The target was a DUF4286 family protein from Novosphingobium sp.

Target sequence: MAKYVMVVPTAPTRGQDDDYNAWYDNVHVGEVCSIPGINSCRRFEAAPDSSPNDPPSPYLAIYEIETDDVDSVVAELSRQAGAGEMNMSPALDLEQARMWVYRQR

Starting antibody Fv, with VH and VL each numbered sequentially: VH: EVQLVQSGAEVKKPGESLNISCKASGYTSTYDWDAWVRQLPGKGLEWMGIIFLADSYTRYSPSFQGQVTISADKSISTAYLQWRSLKASDSAVYYCARQYFMGPYFALWGRGTLVTVSS VL: QSVLTQPPSVSGAPGQRVTISCAGSSSDIDDGYLVYWYQQLPGTAPKLLIYGNDRRPSGVPDRFSGSKSGTSASLAITGLQAEDEADYYCQSLILKNTPLYVFGTGTKVTVL

Structure prediction before any mutation:
Amino acid sequence: MAKYVMVVPTAPTRGQDDDYNAWYDNVHVGEVCSIPGINSCRRFEAAPDSSPNDPPSPYLAIYEIETDDVDSVVAELSRQAGAGEMNMSPALDLEQARMWVYRQR
Amino acid sequence: EVQLVQSGAEVKKPGESLNISCKASGYTSTYDWDAWVRQLPGKGLEWMGIIFLADSYTRYSPSFQGQVTISADKSISTAYLQWRSLKASDSAVYYCARQYFMGPYFALWGRGTLVTVSS
Amino acid sequence: QSVLTQPPSVSGAPGQRVTISCAGSSSDIDDGYLVYWYQQLPGTAPKLLIYGNDRRPSGVPDRFSGSKSGTSASLAITGLQAEDEADYYCQSLILKNTPLYVFGTGTKVTVL
């Protein structure tokens, strides 16, 4: 199996940080990590005062993935999100969400 | 920039099939969903169904289940709508729309394909 | 089957405020579902106007606003302008045994 990280910068809907963080921590991480191959998630807040470049988002999730087929892992996540099988929150600003996958060297 | 490019207008007779396409141009992902939406003349939008490009998982509206086939070719980022036997009442504009990223809504739309079904 | 009911038409003079209701009429629609709005200018494809009940995509003027209470949602247009003359549709995802995308019945906005 190969190891990857899925890097997910996101932002709350304006003024809804508390609802967004509670949902993300208590609901969303668990649902994403239930997908085979996605093992864990660490969440971070931007540190703009310590960043030479502007962070792309106020919050960041990094998921650890171990799989023989990363395309299938990403496809299953995308299928569940698009099929309405995840509990999505209006406190998440979907327009600002991004997702990148990096393979561990 | 991503655009959905739909196939050209069709003039059909009752009983004929309809096969129209929707191709994404520009950078795209196979992890997107494409929907087909019908608009009868002077009427509202009707969701016909949706397909996940990566594995061709499909869902149909109950009104269109068994009436149409939605398919895709992920290698060319193209979705298809096939209707086996058209009726004159199916004269409409058919839109494709793409669920762009992570949400159950349609951020990107094709320009529509006009289908005219007449004897 | 699930239906999102909108008034067939609303009208207003330039500068006025108009509102468009979008009401659920089925047990499949509840407080948990998000509502989305689309604008369809004459002769054009629909365009996303509001997502997640009340969020505006980049490029949508702030005179457009959405809200939701229970199974009912509303789109408001303040400072009505001639270019706002269009059809407006709400949309939701109904999750039961299978996901179902439902468009509202549509509202024609006329600028007097």

All structures and binding effects here were predicted from modelled interfaces, and none was measured.

## Candidate 1: VL R55→F

VL R55→F made no appreciable difference to predicted binding, and the starting design stayed. In CDR-L2, the arginine had rested against target T13 and formed a salt bridge with D93. Phenylalanine kept the T13 contact and exchanged the bridge for packing against target P90, suggesting that the charge pair was replaceable.

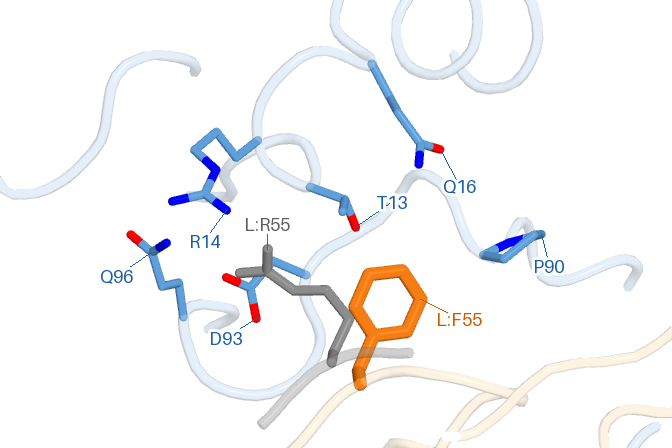
VL R55→F near target T13, P90 and D93, with the old side chain gray, the new one orange and target residues blue. Here and below, any dashes link polar atoms that lie close in one sampled model; the text follows the consensus of the predictions, so the two can differ.

## Candidate 2: VL R55→N

Between VL R55→N and the starting design, the predicted advantage went to the variant, which was carried forward. Asparagine gave up the salt bridge to target D93 and hydrogen-bonded to T13, while VH Y57 lost contact with target R79. A shorter, neutral side chain may have fitted more easily beside these target loops.

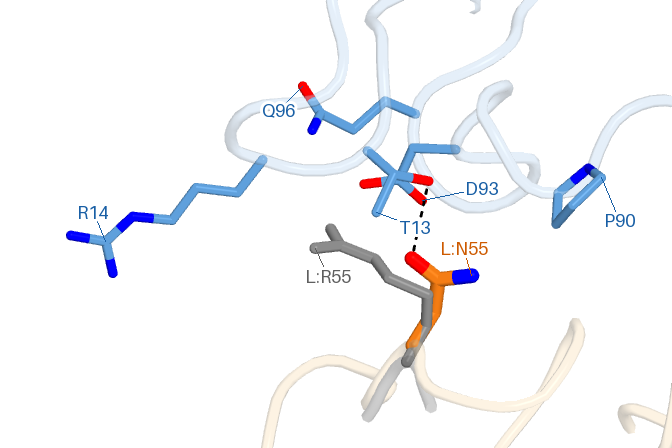
VL R55→N beside target T13, P90 and D93.

## Candidate 3: VH Y31→F, F52→L and M102→L

Predicted affinity increased with VH Y31→F, F52→L and M102→L, and all three were kept. In CDR-H1, F31 lacked the hydroxyl that had bonded to target D71, but lay against D71, V74 and A75 and made a backbone hydrogen bond to S78. In CDR-H2, L52 contacted target R79 instead of A75 and S78, and in CDR-H3, L102 contacted target A97 instead of L94. VH W33 and Y57 also gained contacts with target S78 and R79, respectively. Better seating on this helix may explain the gain, though no single mutation could be credited.

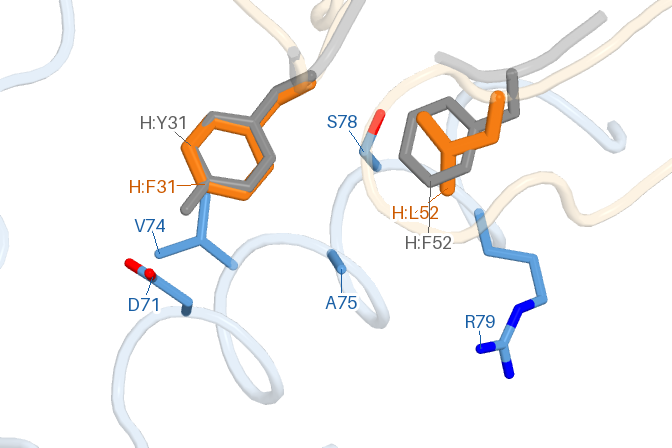
VH Y31→F and F52→L along target D71, V74, A75, S78 and R79.

## Candidate 4: VH A107→K and VL L34→I

With VH A107→K and VL L34→I, the binder was predicted to rank above the best design so far, and both were retained. The CDR-H3 alanine had made no consistent contact, whereas lysine reached target E95 and formed a salt bridge. VH Y105 gained a hydrogen bond to that glutamate as VL S58 lost its backbone bond to it. In CDR-L1, isoleucine met target P90 as leucine had. The new charge pair was a plausible cause, but was not tested alone.

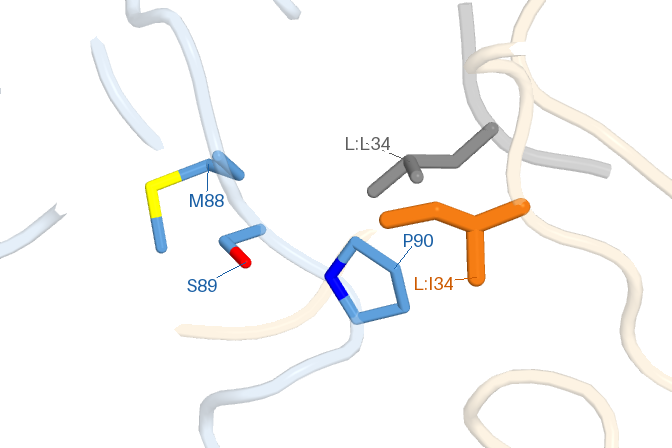
VL L34→I beside target M88, S89 and P90.

## Candidate 5: VH A54→D and Y105→F

Together, VH A54→D and Y105→F greatly hurt predicted binding and were dropped. In CDR-H3, phenylalanine still met target L94 but lost the tyrosine's packing and hydrogen bond with E95, against which VH K107 also stopped packing. In CDR-H2, aspartate pressed against target A75, which alanine had only grazed. The missing hydroxyl, a charge against a nonpolar side chain, or both could have been responsible.

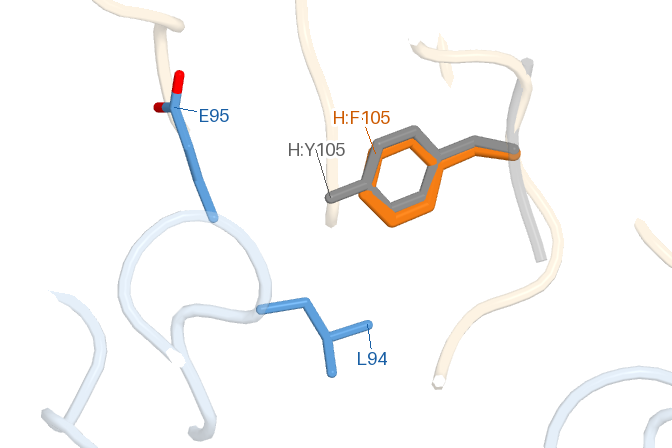
VH Y105→F beside target L94 and E95.

## Candidate 6: VH Y57→F, VL L93→V and VL Y101→F

Comparing VH Y57→F, VL L93→V and VL Y101→F with the best design so far gave a predicted tie, so none was kept. VH F57 preserved the contact with target R79. In CDR-L3, valine scarcely reached target G84, and phenylalanine exchanged a hydrogen bond to the target G82 backbone for contact with A83. New packing elsewhere, including VH I50 against target A83, may have offset the losses.

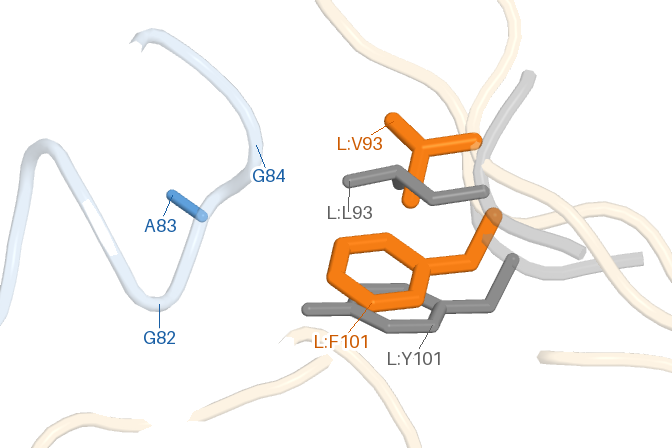
VL Y101→F and L93→V near target G82, A83 and G84.

## Candidate 7: VH F31→L, G103→T and Y105→R

Computed affinity fell sharply with VH F31→L, G103→T and Y105→R, and the set was discarded. Leucine kept target V74 and A75 but lost D71 and the backbone bond to S78. In CDR-H3, threonine contacted target E95, and arginine formed a salt bridge with it while giving up L94. The binder shifted on the target, and VH W33 lost contacts with target S78 and A83. The added charge pair apparently could not compensate for the disturbed fit.

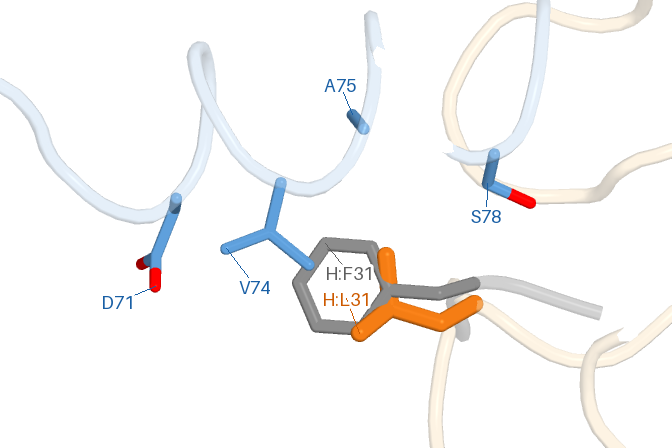
VH F31→L beside target D71, V74, A75 and S78.

## Candidate 8: VH Y57→F and VL N55→L

With VH Y57→F and VL N55→L, the binder was predicted to rank alongside the best design so far, which stayed. Phenylalanine again lay against target R79, suggesting that the hydroxyl at VH 57 contributed little. Leucine settled against target T13 and D93, which asparagine only brushed in this comparison, but the closer contact brought no evident benefit.

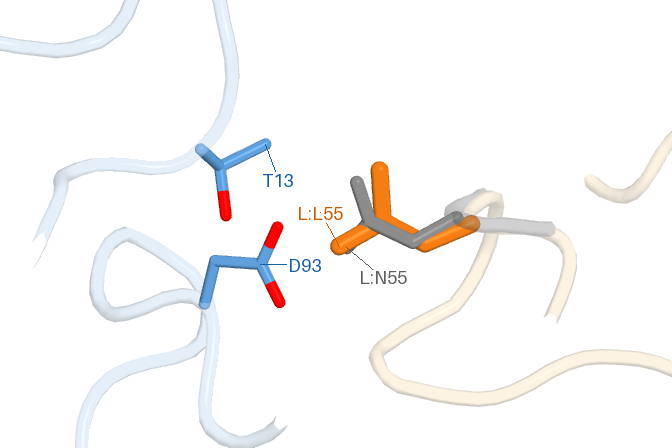
VL N55→L beside target T13 and D93.

## Candidate 9: VH L52→I and G103→S

The pair VH L52→I and G103→S severely weakened modelled binding and was dropped. The contacts did little to explain this: isoleucine touched target S78 as well as R79, serine skimmed target L94 as glycine had, and the only loss was between VL P99 and target A83. Branching near the backbone at VH 52, or losing glycine's flexibility in CDR-H3, may have strained a loop.

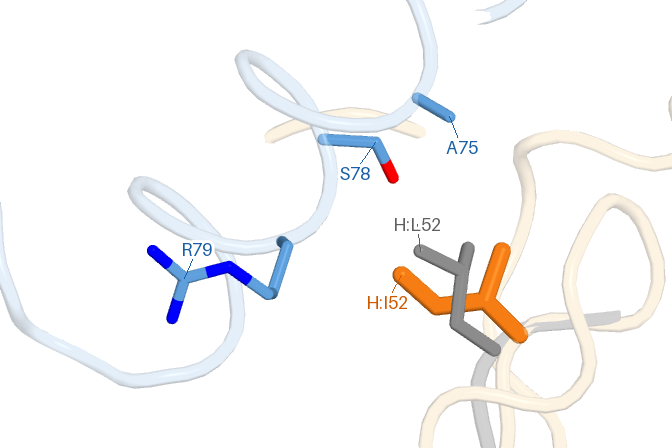
VH L52→I near target A75, S78 and R79.

## Candidate 10: VH F31→P and F101→W

Against VH F31→P and F101→W, the best design so far held a large predicted advantage and stayed. Proline lost target D71, A75 and the backbone bond to S78. In CDR-H3, tryptophan kept target V74, S78 and M99 and made its own backbone bond to S78, but lost L77. Proline's constrained backbone or tryptophan's bulk may have spoiled the fit along the helix.

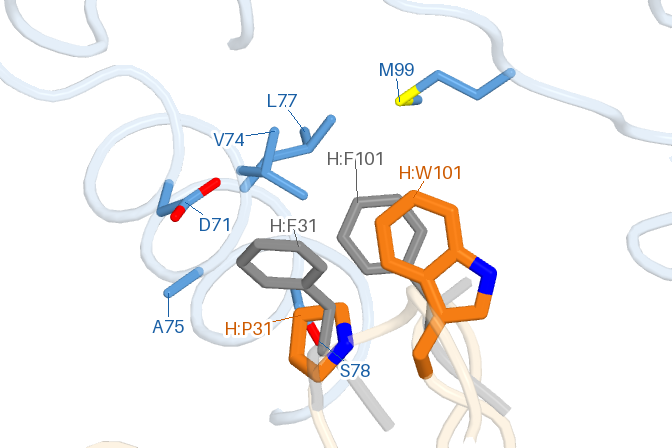
VH F101→W and F31→P among target D71, V74, A75, L77, S78 and M99.

## Candidate 11: VH T30→I and Q99→N

Predicted affinity rose with VH T30→I and Q99→N, and both were carried forward. Neither residue at position 30 in CDR-H1 made lasting contact with the target. In CDR-H3, the shorter asparagine lost glutamine's hydrogen bond to the target G82 backbone, and VH W33 lost contact with target A83. These contacts did not explain the gain, which may have come from changes within the binder's loops.

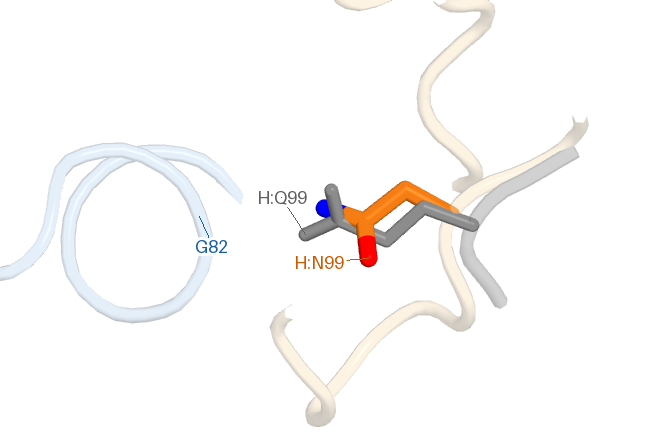
VH Q99→N near target G82.

## Candidate 12: VL D28→K

With VL D28→K, the binder was expected to rank level with the best design so far, and the mutation was left out. Neither side chain at this CDR-L1 position engaged the target consistently, although VL L100 picked up a contact with target A83. The charge reversal probably lay too far from the interface to matter.

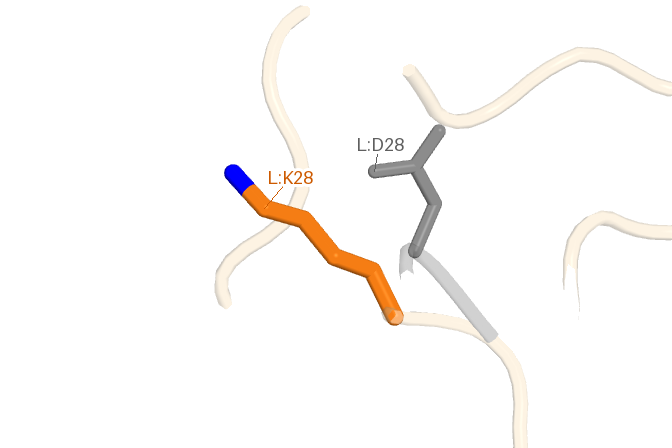
VL D28→K, with no target residue close enough to be drawn.

## Candidate 13: VH F31→Y, VL I34→F and VL Y51→M

Combining VH F31→Y, VL I34→F and VL Y51→M badly hurt predicted binding, and none was retained. Tyrosine at VH 31 restored the hydrogen bond to target D71. However, VL F34 lost target S89 while keeping P90, and methionine at framework position VL 51 lost both packing and a hydrogen bond with target D93. VH Y105 also ceased packing against target E95. The VL losses were plausible causes, though none was isolated.

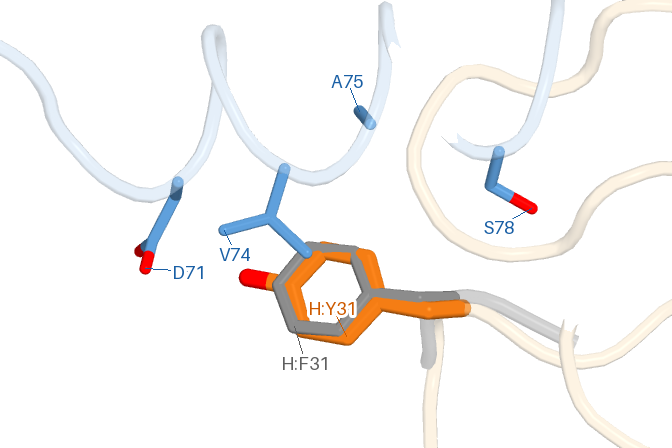
VH F31→Y beside target D71, V74, A75 and S78.

## Candidate 14: VH P104→V and VL L93→V

VH P104→V with VL L93→V tied the best design so far in predicted binding, so neither was adopted. In CDR-H3, valine exchanged a glancing contact with target L94 for equally faint ones with A81 and G82. The shorter VL side chain again drew back from target G84, suggesting that close packing there was dispensable.

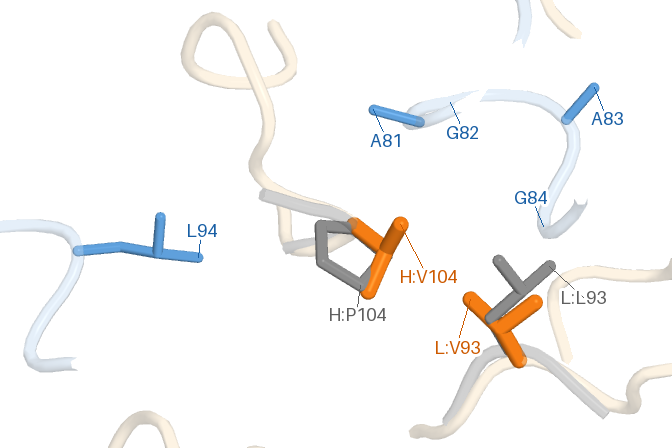
VL L93→V and VH P104→V near target A81, G82, G84 and L94.

## Candidate 15: VH G103→D

The VH G103→D variant's predicted affinity decreased, and glycine stayed. Where glycine had only grazed target L94, aspartate placed a negative charge near target E95. Repulsion was a likely contributor. Since the candidates carrying neutral threonine or serine here also fell, albeit with other mutations, this CDR-H3 position may also have had little tolerance for a side chain.

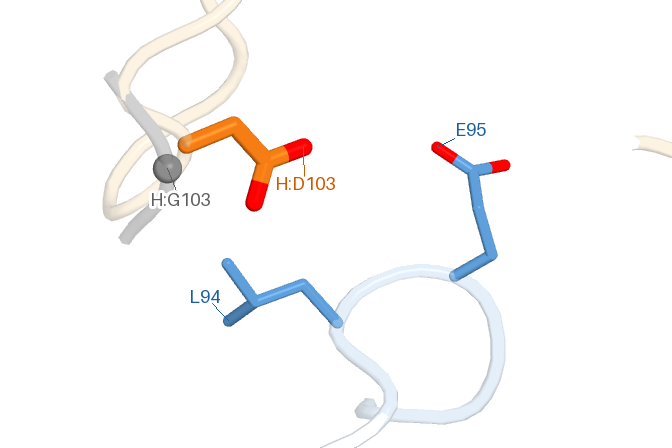
VH G103→D near target L94 and E95.

## Candidate 16: VH Y100→S

With VH Y100→S, the binder's predicted rank was about that of the best design so far, which was retained. The CDR-H3 tyrosine had made only marginal contact with target E95, and serine made no persistent contact. The ring seemed to add little, despite sitting in a loop central to the interface.

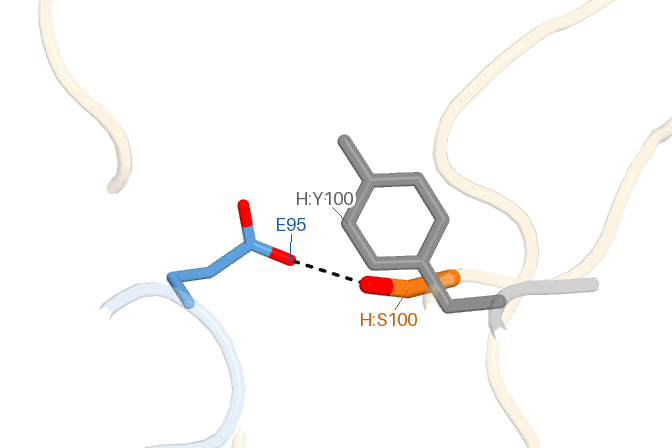
VH Y100→S near target E95.

## Candidate 17: VH L52→D and VL Y101→D

VH L52→D with VL Y101→D greatly reduced predicted binding, and both were dropped. Leucine had lain against target S78 and R79, and tyrosine had hydrogen-bonded to the target G82 backbone. The variant could not be placed reliably on the target, so its contacts were unknown. Burying short, charged side chains may have been too costly, even with target R79 nearby.

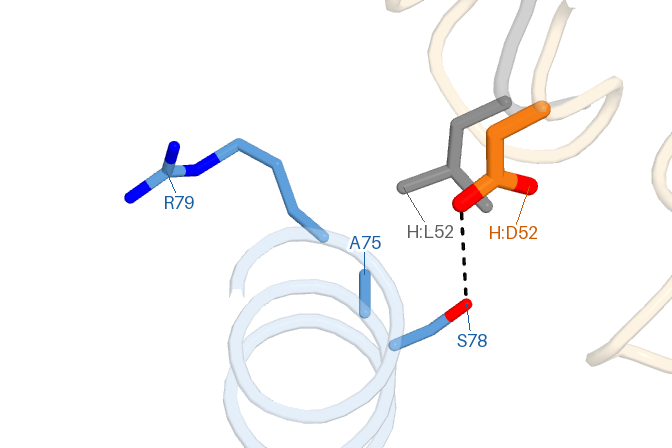
VH L52→D with target A75, S78 and R79.

## Candidate 18: VH L102→F

Between VH L102→F and the best design so far, predicted binding favored neither, and leucine stayed. Phenylalanine kept the contact with target L77 and added S78 and M99, while neighboring VH F101 reached target A97 and R98. The site apparently had room for a ring, but more contact did not translate into a gain.

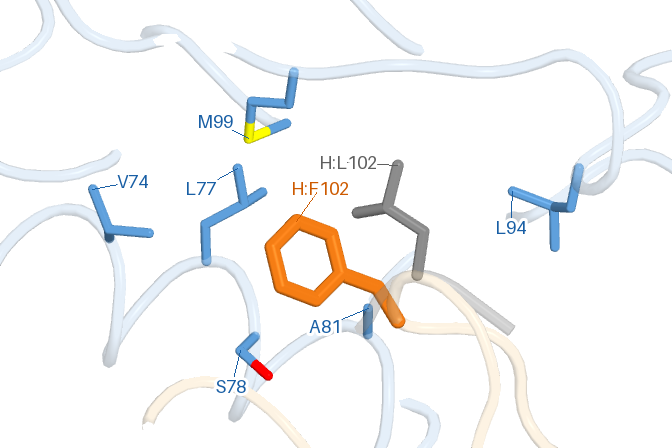
VH L102→F among target V74, L77, S78, A81, L94 and M99.

## The resulting design

Candidate 11 was the best overall, with predicted binding far better than the start. It carried VH T30→I, Y31→F, F52→L, Q99→N, M102→L and A107→K, together with VL L34→I and R55→N.

Final sequence: VH: EVQLVQSGAEVKKPGESLNISCKASGYTSIFDWDAWVRQLPGKGLEWMGIILLADSYTRYSPSFQGQVTISADKSISTAYLQWRSLKASDSAVYYCARNYFLGPYFKLWGRGTLVTVSS VL: QSVLTQPPSVSGAPGQRVTISCAGSSSDIDDGYIVYWYQQLPGTAPKLLIYGNDNRPSGVPDRFSGSKSGTSASLAITGLQAEDEADYYCQSLILKNTPLYVFGTGTKVTVL

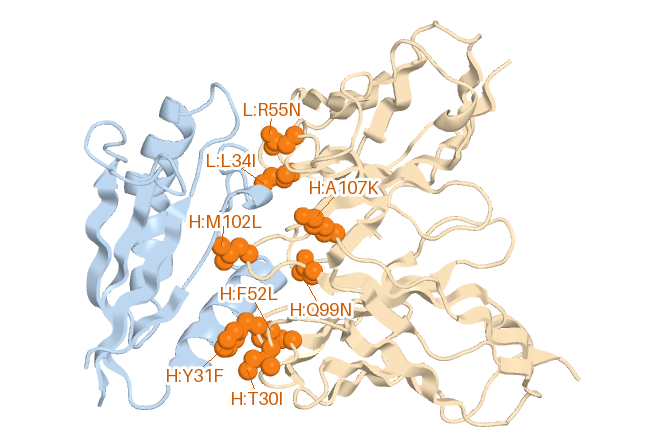
The whole final complex, with the target pale blue, the binder pale orange and side chains that differ from the start as orange spheres.

## What the predictions favored

Along the target helix from D71 to A83, the predictions favored aromatic and nonpolar side chains: VH F31, W33, L52 and F101, with tyrosine or phenylalanine at VH 57 and leucine or phenylalanine at VH 102. VH F31 and W33 added hydrogen bonds to target S78.

At the acidic target residues D93 and E95, they favored hydrogen-bond donors and a well-placed positive charge: tyrosines at VL 51 and VH 105, and lysine at VH 107. Nearby, VL I34 covered target S89 and P90, and asparagine was preferred to arginine at VL 55, beside target T13.

The clearest thing to avoid was an acid at VH 103, where glycine remained the safest choice. Other warnings came only from combined mutations: leucine or proline at VH 31, isoleucine at VH 52, tryptophan at VH 101, phenylalanine at VL 34, aspartate at VH 52, VH 54 or VL 101, and replacement of the tyrosine at VH 105 or VL 51.